# Mutations in a nanobody modelled against a TUDOR domain-containing protein

The target was the hypervirulence associated protein TUDOR domain-containing protein from Burkholderiaceae.

Target sequence: MNQRLKPHDPVAWQTPQGETHGQVTRVIKHATTVRGRHVAASPEAPSYEVQSAKSGKHAVHRASALHKRSGR

Starting nanobody, numbered sequentially: QVQLVESGGGVVQAGGSLRLSCAASGSTSSIYAMAWYRQAPGNVRRLVAAIIVKSGSTNYEDSVRGRFTISRDNAENTVSLQMNSLKPEDTAIYYCNVETEDHIFEEEYDSWGQGTQVTVSS

Predicted starting complex, target first:
């Protein structure tokens, strides 16, 4: 995905249990630790924290793993 | 899915050295970063060192900087942690994990190997 995402954008992504959906909660532009895991990121290649609408759990993915959904 | 196997742990005297190895298998072609973590008894698991696959850039927890070296074997999806000048506070179970272009982490499905125990005696 070549799109820049922002907080609250609705997105879908793949999990080991199939496709899920939710929203972006944070844009990560510098390497950091999220919930104990290292997350590589830069302003040119950000990572995105997302929250599943189905489980309420969080994940971190790059834009290429996320599919922006219609916000309507 | 990537499977990870840690090895190389053991019991060593303070001041000694160990080299840990992590072999990755499965869907390894998209691995973007590899990292070592450790968990001491009664504590949370925390990052020790990370390496970015394409640039070779490394990052270290302050307490291990200058003593530990993370390195990667490009021919095999293997990351190593050379641990020198070991101290009793380095005693922990050491785990490796990866970030891929498709998946950095899923809280619900975050998986870890059994780890490898490092015990540093005084």
């Amino acid at each position: 995905m070549n799109q820049r995402l922002k907080p609250h954008d609705p997105v879908a992504w793949q999990t080991p249990q199939g496709e899920t959906h939710g929203q972006v909660t944070r844009v990560i532009k510098h390497a950091t630790t999220v919930r104990g895991r290292h997350v590589a990121a830069s302003p040119e290649a950000p990572s995105y924290e997302v929250q599943s609408a189905k489980s309420g759990k969080h994940a971190v993915h790059r834009a290429s793993a996320l599919h922006k959904r219609s916000g309507r | 899915q990537v499977q990870l196997v840690e090895s190389g742990g053991g019991v060593v005297q303070a001041g000694g050295s160990l080299r840990l190895s992590c072999a990755a298998s499965g869907s390894t072609s998209s691995i973007y970063a590899m990292a070592w973590y450790r968990q001491a008894p009664g504590n949370v698991r925390r990052l020790v060192a990370a390496i970015i696959v394409k640039s070779g850039s490394t990052n270290y927890e302050d307490s291990v900087r200058g003593r530990f070296t993370i390195s990667r074997d490009n021919a095999e999806n293997t990351v190593s942690l050379q641990m020198n000048s070991l101290k009793p506070e380095d005693t922990a179970i050491y785990y490796c994990n990866v970030e891929t272009e498709d998946h950095i982490f899923e809280e619900e499905y975050d998986s870890w190997g059994q780890g490898t125990q490092v015990t540093v005696s005084s």

All structures and mutational effects described here were computed, and none was measured in the laboratory.

## Design 1: E99Y

In the binder's CDR3, E99 lay against target H38 and V39 and hydrogen-bonded to H38 and the backbone of A40. Replacing it with tyrosine was predicted to weaken binding greatly. No reliable complex emerged, perhaps because a bulky ring could not reproduce the carboxylate's hydrogen bonds. The starting nanobody remained the working design.

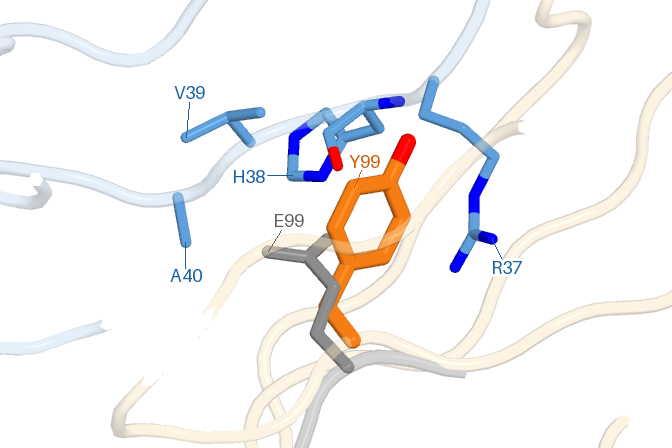
E99Y overlaid on the earlier pose near target R37 to A40, with the old side chain gray, the new one orange and target residues blue. In every panel, a dashed line is a polar contact in that particular model; the discussion ignores those that don't recur across predictions.

## Design 2: A50T, T100E and E107W

A50 in CDR2 touched target H38, while T100 in CDR3 had no steady partner. Binder E107 formed a salt bridge with target R35, touched K57 and paired with the H58 backbone. The triple mutant was expected to be a weaker binder and was dropped. T50 still met H38, and E100 found no lasting contact. W107 kept the backbone pairing but exchanged the salt bridge for packing on R35, a possible cost that could not be separated from the other mutations.

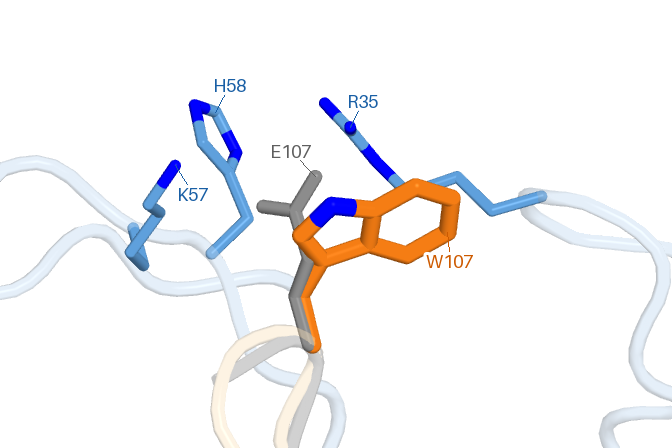
E107W beside target R35, K57 and H58.

## Design 3: A50I

Here the small binder residue facing target H38 was changed alone. Isoleucine was predicted to weaken binding, so alanine stayed. I50 still touched H38, but contacts shifted elsewhere, and binder E99 lost its packing on target V39. A branched side chain may have crowded this spot and displaced its neighbours.

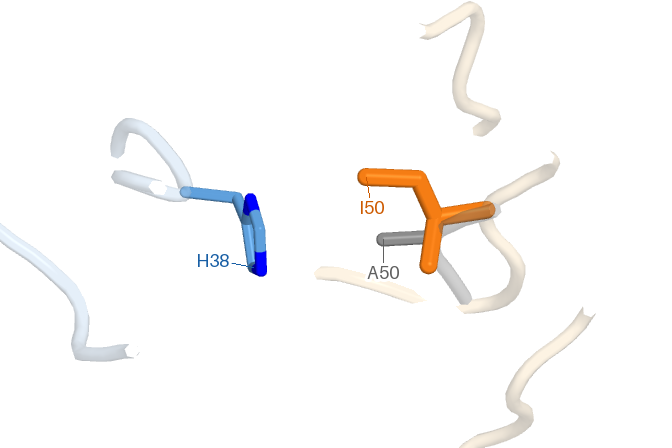
A50I beside target H38.

## Design 4: I104P, F105I and Y109K

Binder I104 and F105 both formed backbone hydrogen bonds with V60 in a target strand. I104 also contacted target R37, V39, H61 and R62, F105 rested on R35 and R37, and Y109 covered the target's T15–Q17 loop. A much weaker binder was expected from these mutations, and no dependable pose was obtained. Proline lacks an amide hydrogen and could have disrupted the strand pairing, although the loss of two aromatic rings may also have mattered.

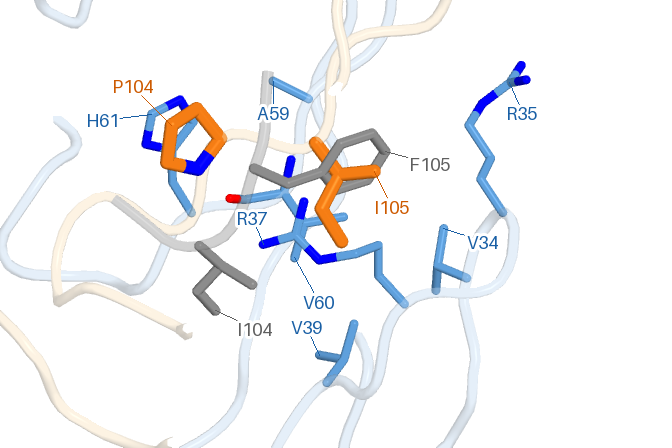
F105I and I104P near target R35, R37, V39 and V60.

## Design 5: F105Y

This mutation added a hydroxyl to the binder ring lying on target R35, R37 and V60. Predicted binding was essentially unchanged, and the working design kept phenylalanine. Y105 preserved those contacts and the backbone pairing while also reaching target A59, suggesting that either ring suited the site.

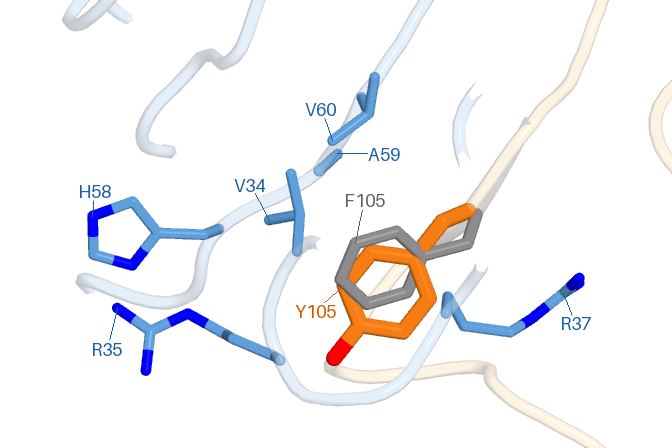
F105Y among target R35, R37, A59 and V60.

## Design 6: E99K, Y109E and D110E

Binder E99 hydrogen-bonded to target H38 and A40, Y109 lay on the T15–Q17 loop, and D110 formed a salt bridge with target R37. Together, the mutations were predicted to weaken binding severely, leaving no trustworthy complex. Reversing the charge at 99 and removing the ring at 109 were both plausible causes.

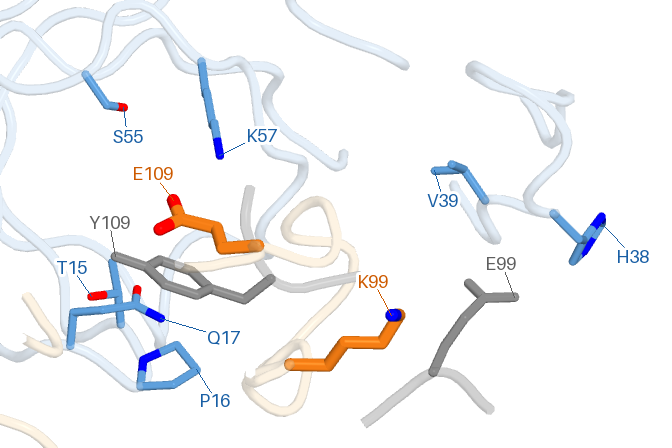
Y109E and E99K near target T15 to Q17, H38 and V39.

## Design 7: E99Y, H103N and I104Y

Binder E99 engaged target H38 to A40, H103 touched H61, and I104 paired with V60. This design was expected to be a far weaker binder and was discarded. The nanobody docked differently, with Y99 on target P16, N103 grazing K57, and Y104 touching R35 and pairing with H58. The two tyrosines may not have fitted the original arrangement, though E99Y alone had already been very damaging.

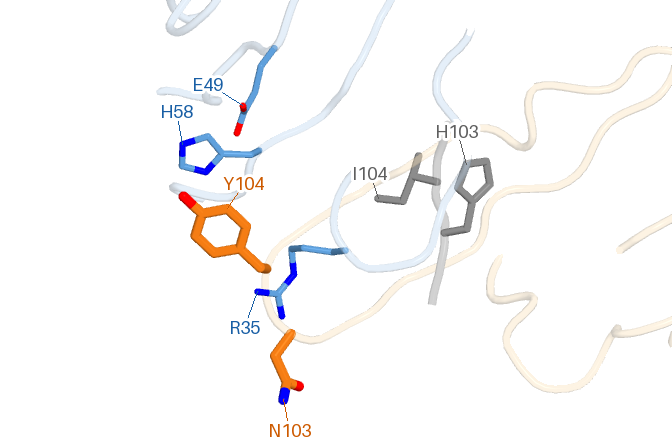
I104Y and H103N, with old and new binders superimposed, near target R35, E49 and H58.

## Design 8: F105V

The ring of binder F105 spanned target R35, R37 and V60. Valine in its place was predicted to weaken binding and was not adopted. V105 retained R37 and V60 but no longer reached R35, and neighbouring binder E106 lost its packing on target H61. Valine probably covered less of this surface than either aromatic residue.

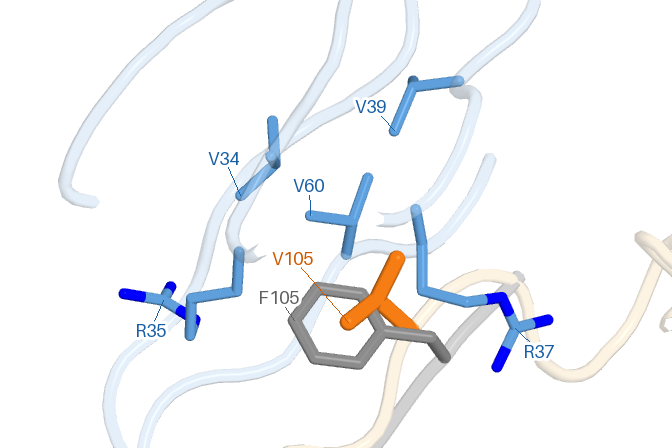
F105V near target R35, R37 and V60.

## Design 9: I104W

Binder I104 nestled against target V39 and V60 to R62. With tryptophan there, the nanobody was expected to be a much weaker binder. W104 kept the V60 pairing and reached target A40 and S47, but lost V39 and the backbone hydrogen bond to R37. The indole was probably too large for the site, despite its new contacts.

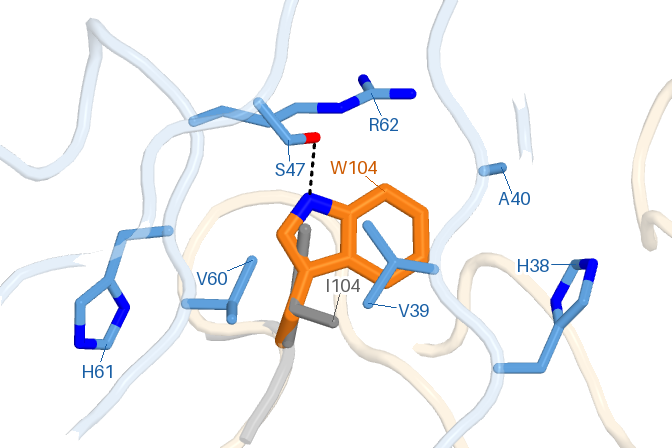
W104, replacing I104, among target V39, A40, S47 and V60 to R62.

## Design 10: E101Y

E101 in CDR3 formed a salt bridge with target R62, and its backbone hydrogen-bonded to S64. The mutation was predicted to weaken binding sharply, and the complex could not be modelled with confidence. Loss of the negative charge beside the arginine was the likeliest explanation.

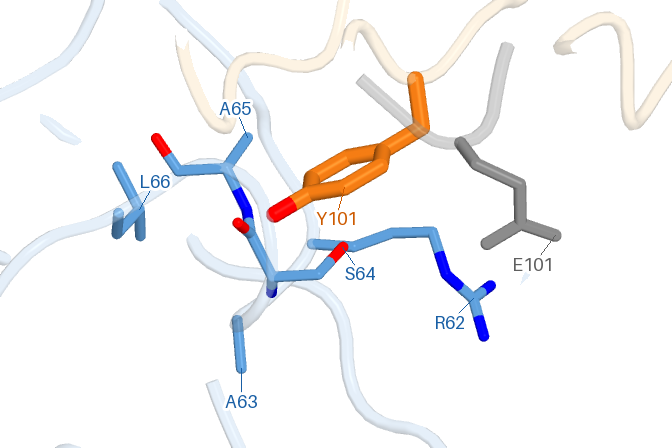
E101Y overlaid on the earlier pose near target R62 to L66.

## Design 11: N97Q

N97, at the base of CDR3, rested against target R37. Lengthening it by one methylene gave a design expected to be a weaker binder, so asparagine was kept. Q97 still touched R37, but binder Y37 no longer packed on that arginine, and binder E99 lost its packing on target H38. The longer amide may have disturbed a closely fitted cluster.

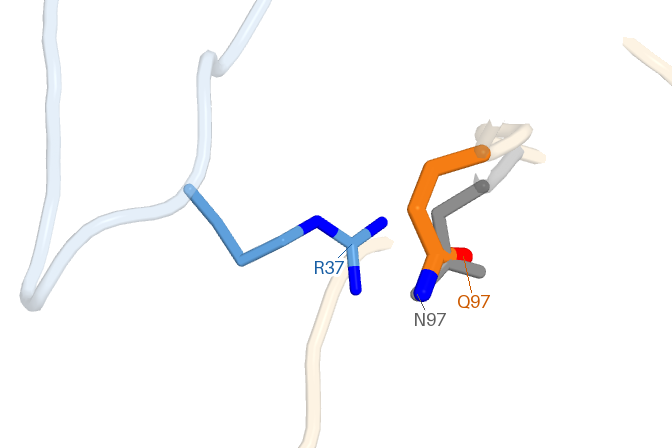
N97Q beside target R37.

## Design 12: I104V, F105Y and D110P

Binder I104 and F105 paired with target V60, their side chains touching V39 and R35 among others, and D110 was salt-bridged to target R37. The combination was predicted to strengthen binding and became the working design. V104 and Y105 maintained the pairing, P110 had no stable partner, and binder E101 gained a hydrogen bond to target S64. Since F105Y alone had been neutral, the smaller valine or a proline-stiffened loop may have helped, but neither was isolated.

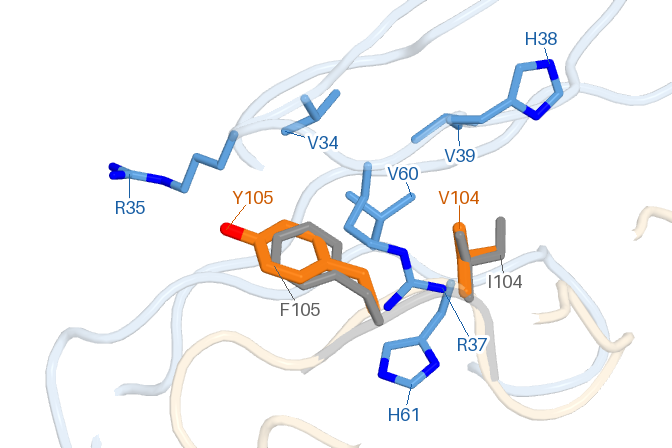
I104V and F105Y near target R35, R37, V39, V60 and H61.

## Design 13: E99H, V104Y and E106D

Binder E99 hydrogen-bonded to target H38 and A40, V104 lay on V60 and H61, and E106 hydrogen-bonded to W13 and H61. Relative to the new working design, a far weaker binder was expected, with no credible pose. The lost carboxylate at 99, added bulk at 104 and shorter reach at 106 could each have contributed.

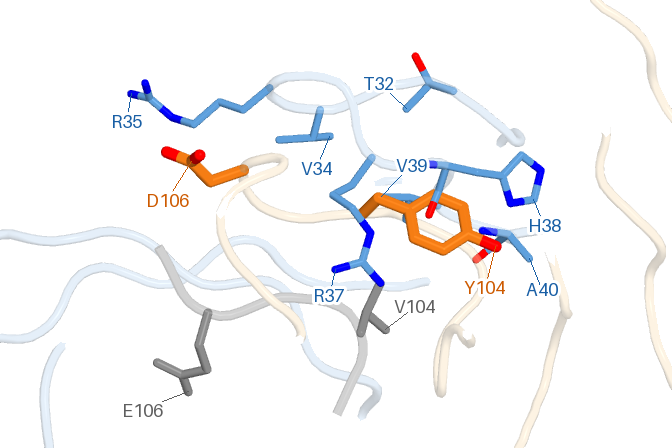
V104Y and E106D overlaid on the earlier pose near target V34, R35 and R37 to A40.

## Design 14: H103F, E107F and E108R

In the working design, H103 only brushed target H61. Binder E107 touched target K57 and paired with H58, while E108 touched K57 and hydrogen-bonded to S55. These mutations were predicted to weaken binding drastically, and no convincing complex formed. Removing two acids and adding an arginine near a target lysine may have been electrostatically unfavorable.

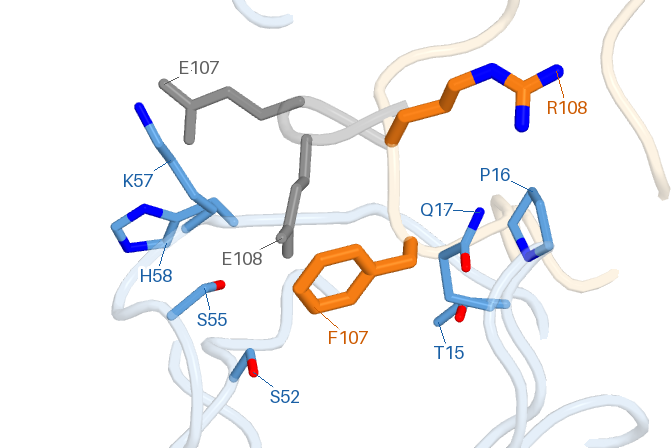
E107F and E108R overlaid on the earlier pose near target S55, K57 and H58.

## Design 15: Y109Q

The ring of binder Y109 covered target T15, P16 and Q17. The glutamine variant was expected to be a much weaker binder and was set aside. Q109 retained P16 and Q17 but lost T15, and farther away binder Y32 and E101 lost their polar bonds to target R62. Aromatic packing against the proline-containing loop may have steadied the whole CDR3.

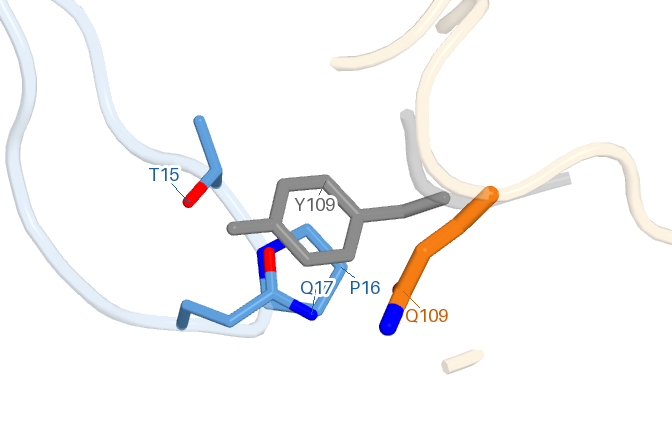
Y109Q beside target T15, P16 and Q17.

## Design 16: Y32H

Y32 in CDR1 touched target A40 and R62 and hydrogen-bonded to the latter. Histidine was predicted to strengthen binding, and the mutation was carried into the working design. H32 kept only the packing on R62. Binder V104 also lost its backbone hydrogen bond to target R37, and Y105 its contact with R35, so the contacts did not explain the gain.

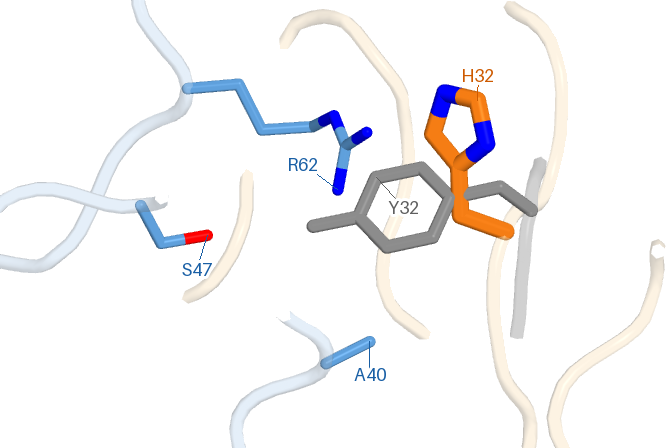
Y32H near target A40, S47 and R62.

## Design 17: A33S, T100I and E101Y

A33 in CDR1 lightly touched target H38 and A40, and binder T100 grazed R62. Binder E101 held the salt bridge to R62 and a hydrogen bond to S64. The mutations were predicted to weaken binding greatly, and the pose was uncertain. E101Y had done the same alone in the starting nanobody and could have accounted for the result.

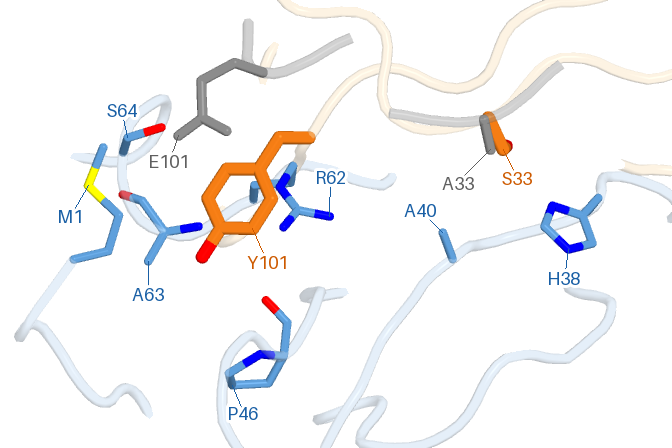
E101Y and A33S overlaid on the earlier pose near target H38, A40, R62 and S64.

## Design 18: V104Y

Binder V104 sat against target V39, V60 and H61 and paired with the V60 backbone. Tyrosine alone at this position gave a design expected to be a far weaker binder, without a reliable pose. As with tryptophan, a large ring probably could not be accommodated beside the target strand.

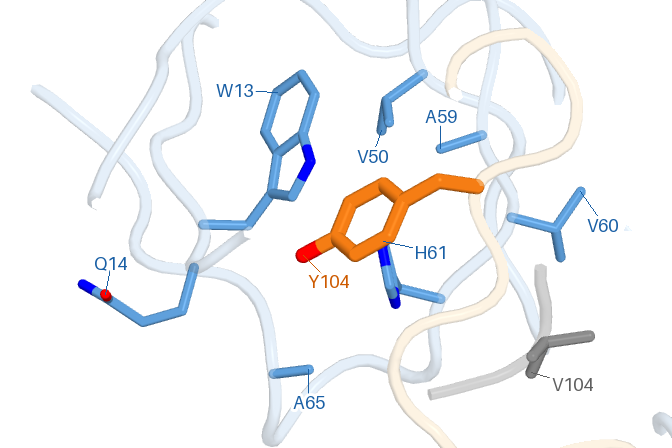
V104Y overlaid on the earlier pose near target W13, A59, V60 and H61.

## Final design and target preferences

Design 16 was the best overall, carrying Y32H, I104V, F105Y and D110P. It had a confidently modelled interface and was expected to be a stronger binder than the starting nanobody.

Final sequence: QVQLVESGGGVVQAGGSLRLSCAASGSTSSIHAMAWYRQAPGNVRRLVAAIIVKSGSTNYEDSVRGRFTISRDNAENTVSLQMNSLKPEDTAIYYCNVETEDHVYEEEYPSWGQGTQVTVSS

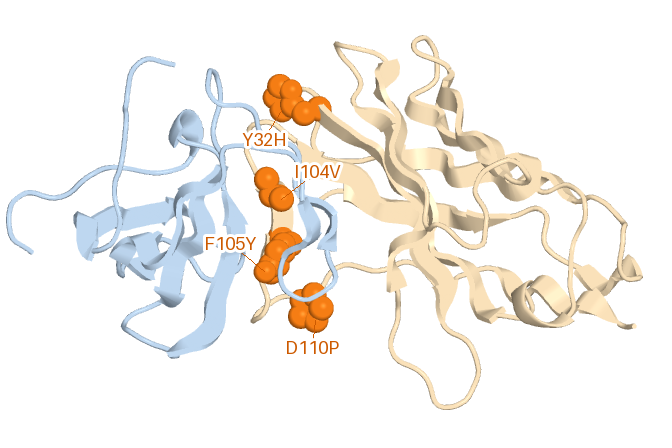
The final complex, with the target pale blue, the binder pale orange and side chains differing from the start shown as orange spheres.

The predictions favored a CDR3 that paired its backbone with target H58 and V60. Along it, binder position 104 suited a compact aliphatic residue, 105 an aromatic ring over target R37 and V60, and 109 a tyrosine against T15 to Q17. Glutamates were favored at binder 99, facing target H38 and A40, and at 101, facing R62. Those at 106 to 108 also appeared worth keeping, although they were changed only in combinations. Histidine was preferred to tyrosine at binder 32, and the salt bridge from 110 was dispensable in the combination tested.

The predictions argued against large rings at binder 99, 101 or 104, removal of the rings at 105 or 109, and larger side chains at 50 or 97, beside target H38 and R37.